# Editing a nanobody against gas vesicle protein GvpL/GvpF

The target is gas vesicle protein GvpL/GvpF from Actinophytocola oryzae, or possibly one domain of it.

Target sequence: MRPAMLDGLVEVHACLRFDEEEALVAAHDERLSGTRSTYDLVTWRRARSDALLAPVAAAARGQVLLPDRVPTEERRAFLLPHEDVASARAVITALTHLAGVETECTGPLPPVSFVPAPPI

Starting nanobody: QVQLVESGGGLVQAGDSLRLSCAASGRLLKHMVMGWFRQAPGKERERVASISPDGGSTDYADSVKGRFTISRDNAKRTLYLQMNTLKPEDTAVYYCAAQIASEWLYWGQGTQVTVSS

The site is mostly helical and nonpolar. Target Ala51, Leu52, Pro55, Val56, Ala58 and Ala59 form one stretch, and Ala88, Ala90, Val91, Ala94, Leu95 and Leu98 another, with polar Asp84 and Ser87 alongside. The nanobody meets it through its CDR1 and CDR3 loops, and is numbered sequentially rather than by an antibody scheme. All structures and binding outcomes here are computed, not measured.

## Glycine 26 to arginine, leucine 28 to tyrosine, tyrosine 106 to arginine

Predicted affinity falls sharply. In the starting design, binder Gly26 grazes target Ser87, Leu28 nestles among Val56, Ala59, Ser87, Ala88 and Val91, and Tyr106 rests on Ala94. The variant has no reliable pose, and no single edit can be blamed.

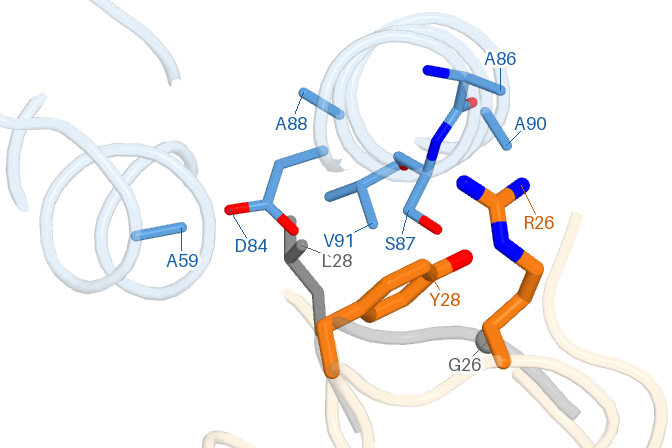
Tyr28 and Arg26 laid onto the earlier pose near target Ser87, Ala88 and Val91, with old side chains gray, new ones orange and target residues blue. Here and below, any dashes link polar atoms that lie close in one sampled model; the text follows the consensus of the predictions, so the two can differ.

## Glycine 26 to alanine, leucine 28 to glycine, tyrosine 106 to arginine

The calculation strongly disfavors this variant and cannot place it with confidence. Glycine removes the side chain that binder Leu28 packs against the target, while arginine brings charge beside target Ala94. Either could be costly.

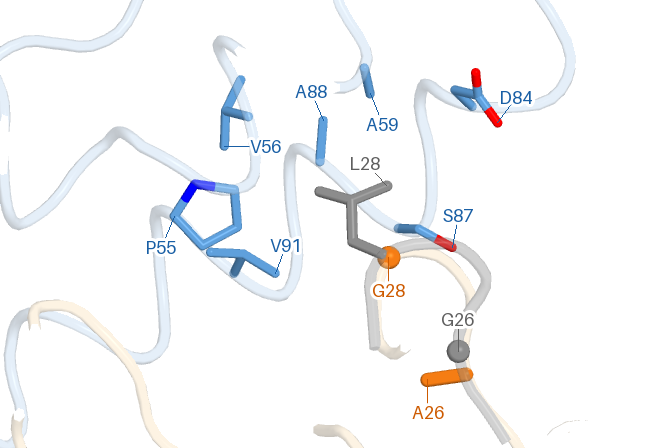
Gly28 and Ala26 laid onto the earlier pose near target Val56, Ser87 and Val91.

## Leucine 28 to phenylalanine, histidine 31 to phenylalanine, tyrosine 106 to aspartate

This combination comes out far behind in the prediction, with no dependable pose. Binder His31 ordinarily lies against target Pro55, Ala58 and Ala59. Larger rings in CDR1 may crowd the helix, and aspartate has little to offer Ala94, but the effects cannot be separated.

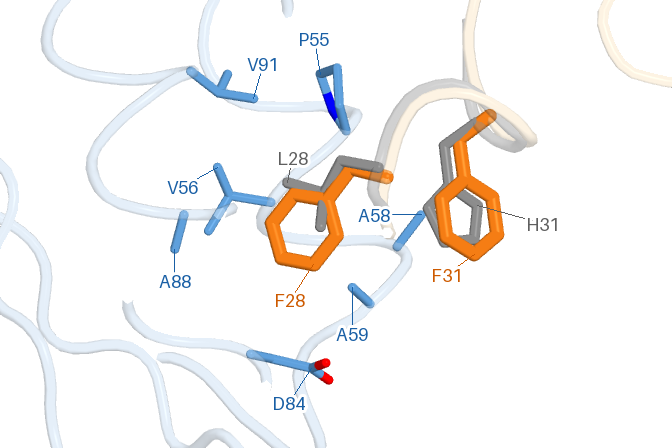
Phe28 and Phe31 with target Pro55, Val56, Ala58 and Ala59.

## Histidine 31 to leucine

Predicted affinity drops steeply, and the pose becomes uncertain. Although the target's Pro55, Ala58 and Ala59 are nonpolar, a greasier side chain does not help. Histidine's flat shape or polarity may matter in ways its contacts do not reveal.

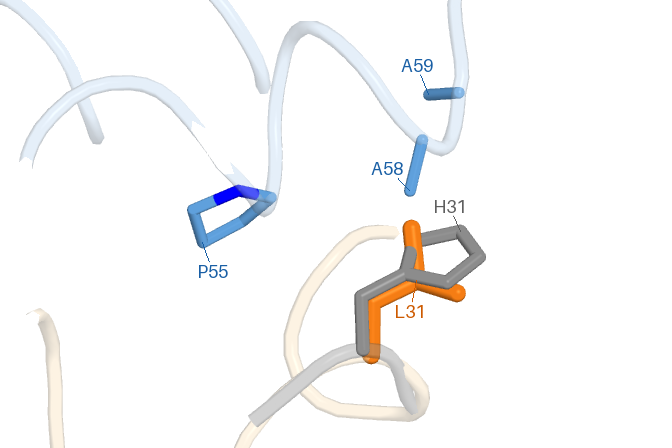
Leu31 with target Pro55, Ala58 and Ala59.

## Lysine 30 to arginine

Predicted affinity rises. Binder Lys30 has no steady partner, whereas Arg30 forms a salt bridge with target Asp84. Both are positive, so arginine's reach and broad hydrogen-bonding tip probably make the difference. Binder Leu28 also gains packing on Asp84 and a backbone hydrogen bond to Ser87. This variant becomes the working design.

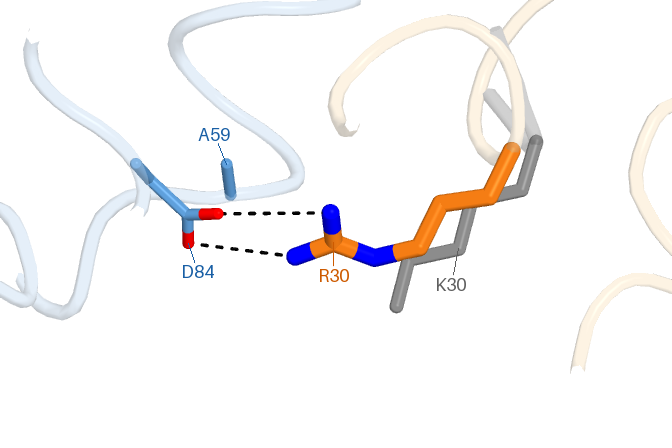
Arg30 with target Asp84 and Ala59.

## Arginine 30 to phenylalanine, leucine 105 to methionine, tyrosine 106 to lysine

The variant is heavily disfavored by the calculation and lacks a trustworthy pose. Phenylalanine cannot form the salt bridge to target Asp84. The other edits disturb CDR3 where it covers Ala94 and Leu98, so the loss may have several sources.

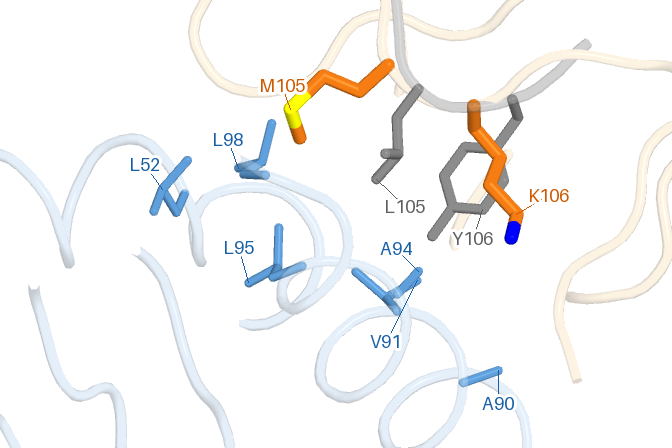
Met105 and Lys106 with target Ala94, Leu95 and Leu98.

## Arginine 27 to serine

Serine comes out ahead in the prediction and joins the working design. Binder Arg27 packs on target Glu83, hydrogen-bonds to its backbone and forms a salt bridge with Asp84. Ser27 trades these for a hydrogen bond to Asp84, keeping the backbone bond to Ser87, while binder Leu105 slips off Ala94. The contacts do not explain the gain, though a short side chain has less freedom to lose on binding.

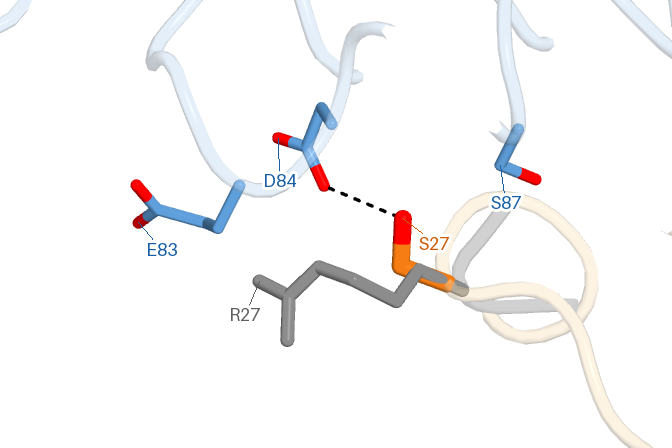
Ser27 in place of arginine, with target Glu83, Asp84 and Ser87.

## Arginine 30 to lysine

Predicted affinity falls with this reversal. The salt bridge to target Asp84 disappears and lysine again finds no lasting contact, suggesting that positive charge alone is insufficient here. Arg30 stays.

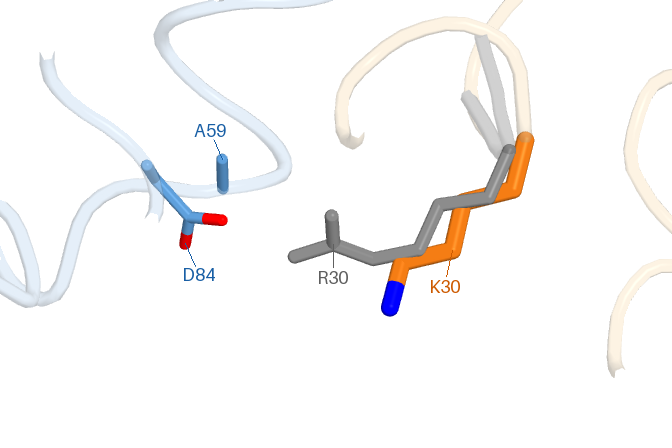
Lys30 in place of arginine, with target Asp84 and Ala59.

## Leucine 28 to tyrosine

On its own, tyrosine lands far behind in the prediction. Binder Leu28 now touches target Pro55, Val56, Ala59, Asp84, Ser87, Ala88 and Val91, bridging both helical stretches. The variant has no credible pose, probably because a rigid ring tipped with a hydroxyl fits that hollow poorly.

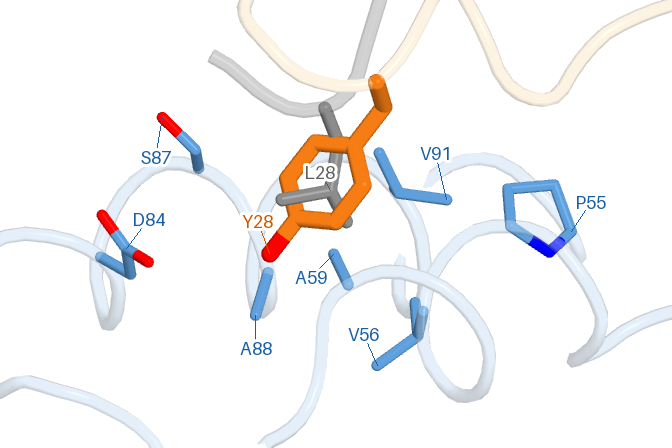
Tyr28 among target Val56, Ala59, Ala88 and Val91.

## Glycine 26 to asparagine, glutamate 103 to alanine, tyrosine 106 to phenylalanine

The calculation favors this trio, and all three edits enter the working design. Binder Asn26 packs on target Ser87 and hydrogen-bonds to its backbone. Ala103 largely gives up glutamate's contact with Leu98, removing a charge from a nonpolar neighborhood, and Phe106 keeps tyrosine's place on Ala94.

Elsewhere, binder Val2 reaches target Ala90 and Met32 reaches Val91. Ser27 adds a hydrogen bond to Ser87 as Leu28 loses one. The credit belongs to the combination.

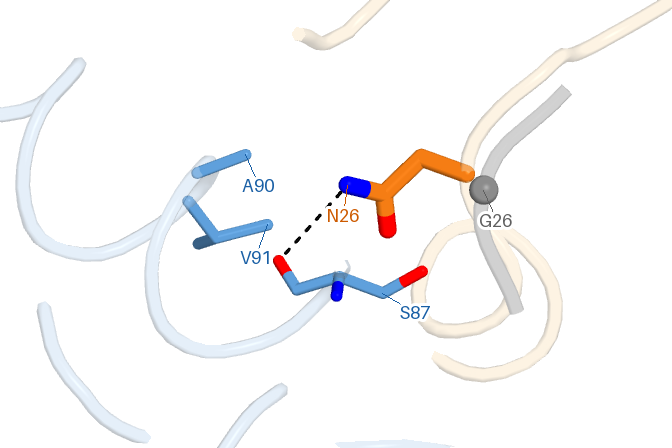
Asn26 with target Ser87, Ala90 and Val91.

## Serine 27 to lysine

Predicted affinity holds about level. Binder Lys27 replaces serine's hydrogen bonds to target Asp84 and Ser87 with a salt bridge to Asp84. Binder Arg30 loses its own bridge and Leu28 its contact with that aspartate, while Leu105 regains Ala94. The two positive residues appear to compete for one partner. Ser27 is retained.

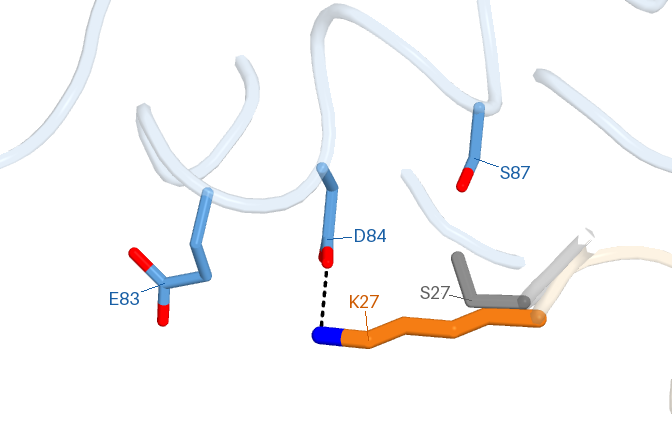
Lys27 with target Glu83, Asp84 and Ser87.

## Leucine 28 to arginine

Arginine is strongly disfavored by the calculation, which finds no convincing pose. Even with target Asp84 nearby, putting a long, charged side chain in leucine's place among Val56, Ala88 and Val91 is probably too costly.

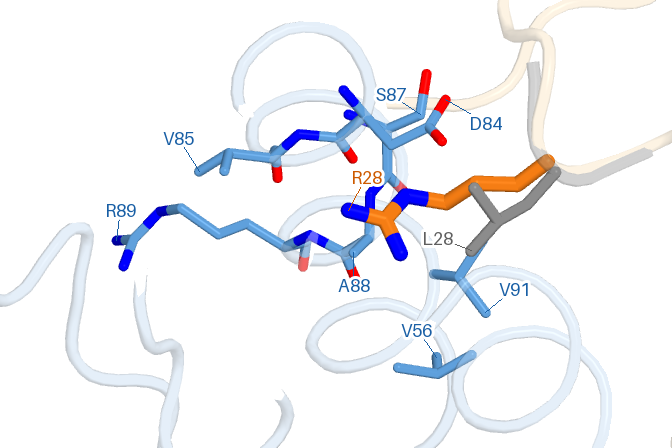
Arg28 laid onto the earlier pose near target Val56, Asp84, Ala88 and Val91.

## Leucine 28 to valine

The prediction puts valine roughly even with leucine. Binder Val28 no longer reaches target Ala59 or Asp84 but still packs on Pro55, Val56, Ser87, Ala88 and Val91. A smaller branched hydrocarbon evidently covers enough of the hollow. The working design keeps Leu28.

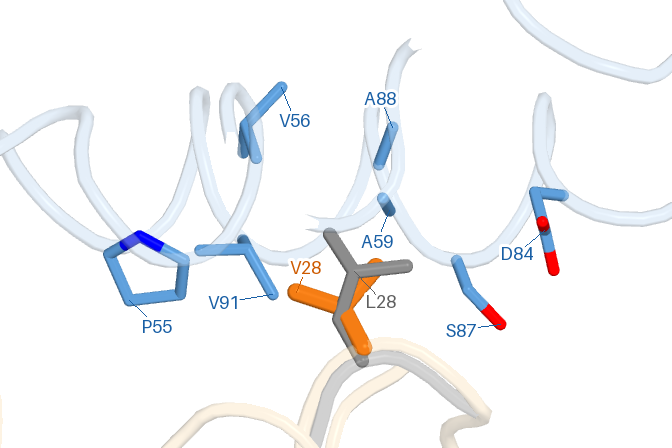
Val28 among target Pro55, Val56, Ala88 and Val91.

## Asparagine 26 to tyrosine, leucine 28 to methionine, isoleucine 100 to valine

Predicted affinity falls a long way. Binder Tyr26 trades the contacts with target Ser87 for packing on Ala90. Met28 loses Pro55 and Asp84 but gains a backbone hydrogen bond to Ser87. Val100 keeps Leu52 and Pro55 yet falls short of Leu95. Added packing by binder Leu105 on Ala94 and Phe106 on Val91 does not compensate, and the responsible edit is unclear.

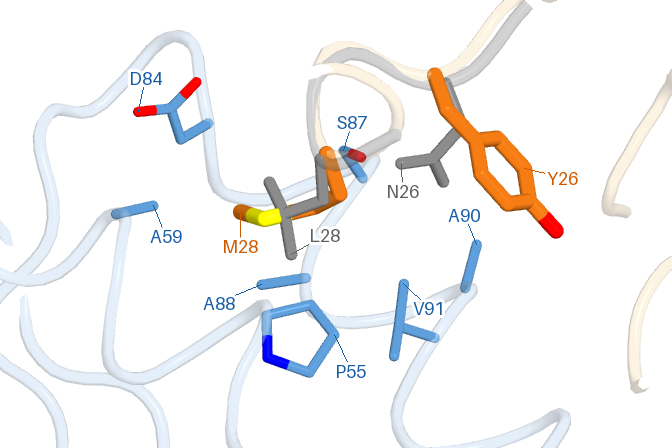
Met28 and Tyr26 with target Pro55, Ser87, Ala90 and Val91.

## Asparagine 26 to glycine

Restoring glycine leaves predicted affinity essentially unchanged. Asparagine's hydrogen bond to target Ser87 goes, but binder Gln1 and Leu28 gain backbone hydrogen bonds to Ala86 and Ser87 respectively, and Phe106 reaches Val91. Asn26 remains in the working design, though it seems dispensable and is unlikely to explain the earlier trio's gain alone.

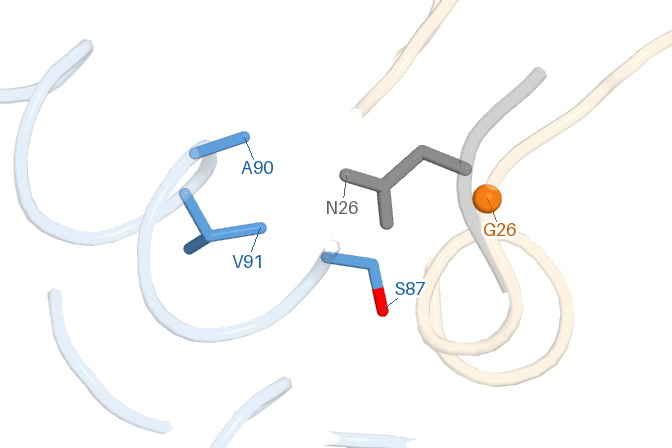
Gly26 in place of asparagine, with target Ser87, Ala90 and Val91.

## Alanine 101 to glycine

The calculation shows no clear preference. Binder Ala101 packs on target Ala51 and Leu52, while glycine only brushes Ala51, so that methyl group appears to contribute little. Ala101 is kept.

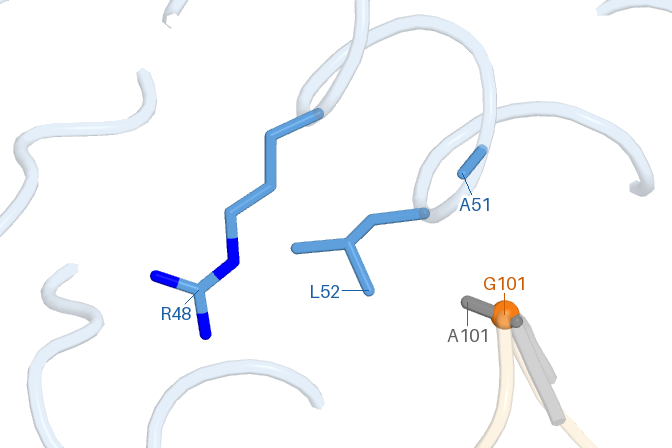
Gly101 in place of alanine, with target Arg48, Ala51 and Leu52.

## The final design and what the target wants

The best design carries Asn26, Ser27, Arg30, Ala103 and Phe106. It comes out far ahead of the start in the prediction, with a confidently modelled interface.

Final nanobody: QVQLVESGGGLVQAGDSLRLSCAASNSLLRHMVMGWFRQAPGKERERVASISPDGGSTDYADSVKGRFTISRDNAKRTLYLQMNTLKPEDTAVYYCAAQIASAWLFWGQGTQVTVSS

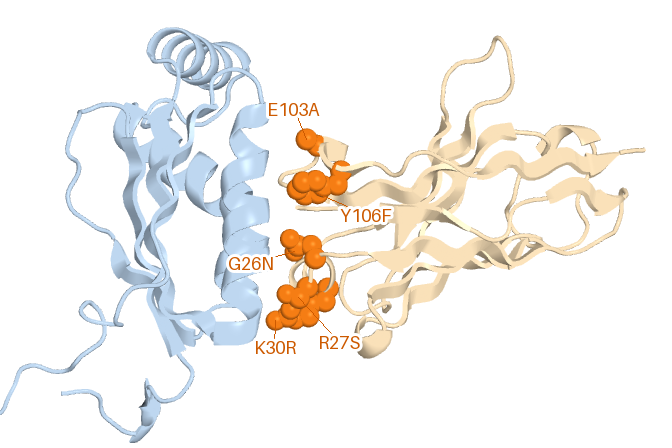
The final complex, with the target pale blue, the binder pale orange and side chains that differ from the start as orange spheres.

The predictions favor a compact, branched hydrocarbon, leucine or valine, at binder position 28 between the target's helical stretches. They favor histidine over leucine at 31, against target Pro55, Ala58 and Ala59. At the polar edge they favor arginine over lysine at 30 to pair with target Asp84, and serine over arginine at 27, where lysine does about as well as serine.

Binder Ile100, Leu105 and Phe106 cover the nonpolar surface of target Leu52, Pro55, Ala94, Leu95 and Leu98, although no single edit tests their individual roles. Binder positions 26 and 101 tolerate glycine.

The clearest things to avoid, by these predictions, are tyrosine or arginine at 28 and leucine at 31. Charge at 106 is also suspect, but it appears only alongside other edits.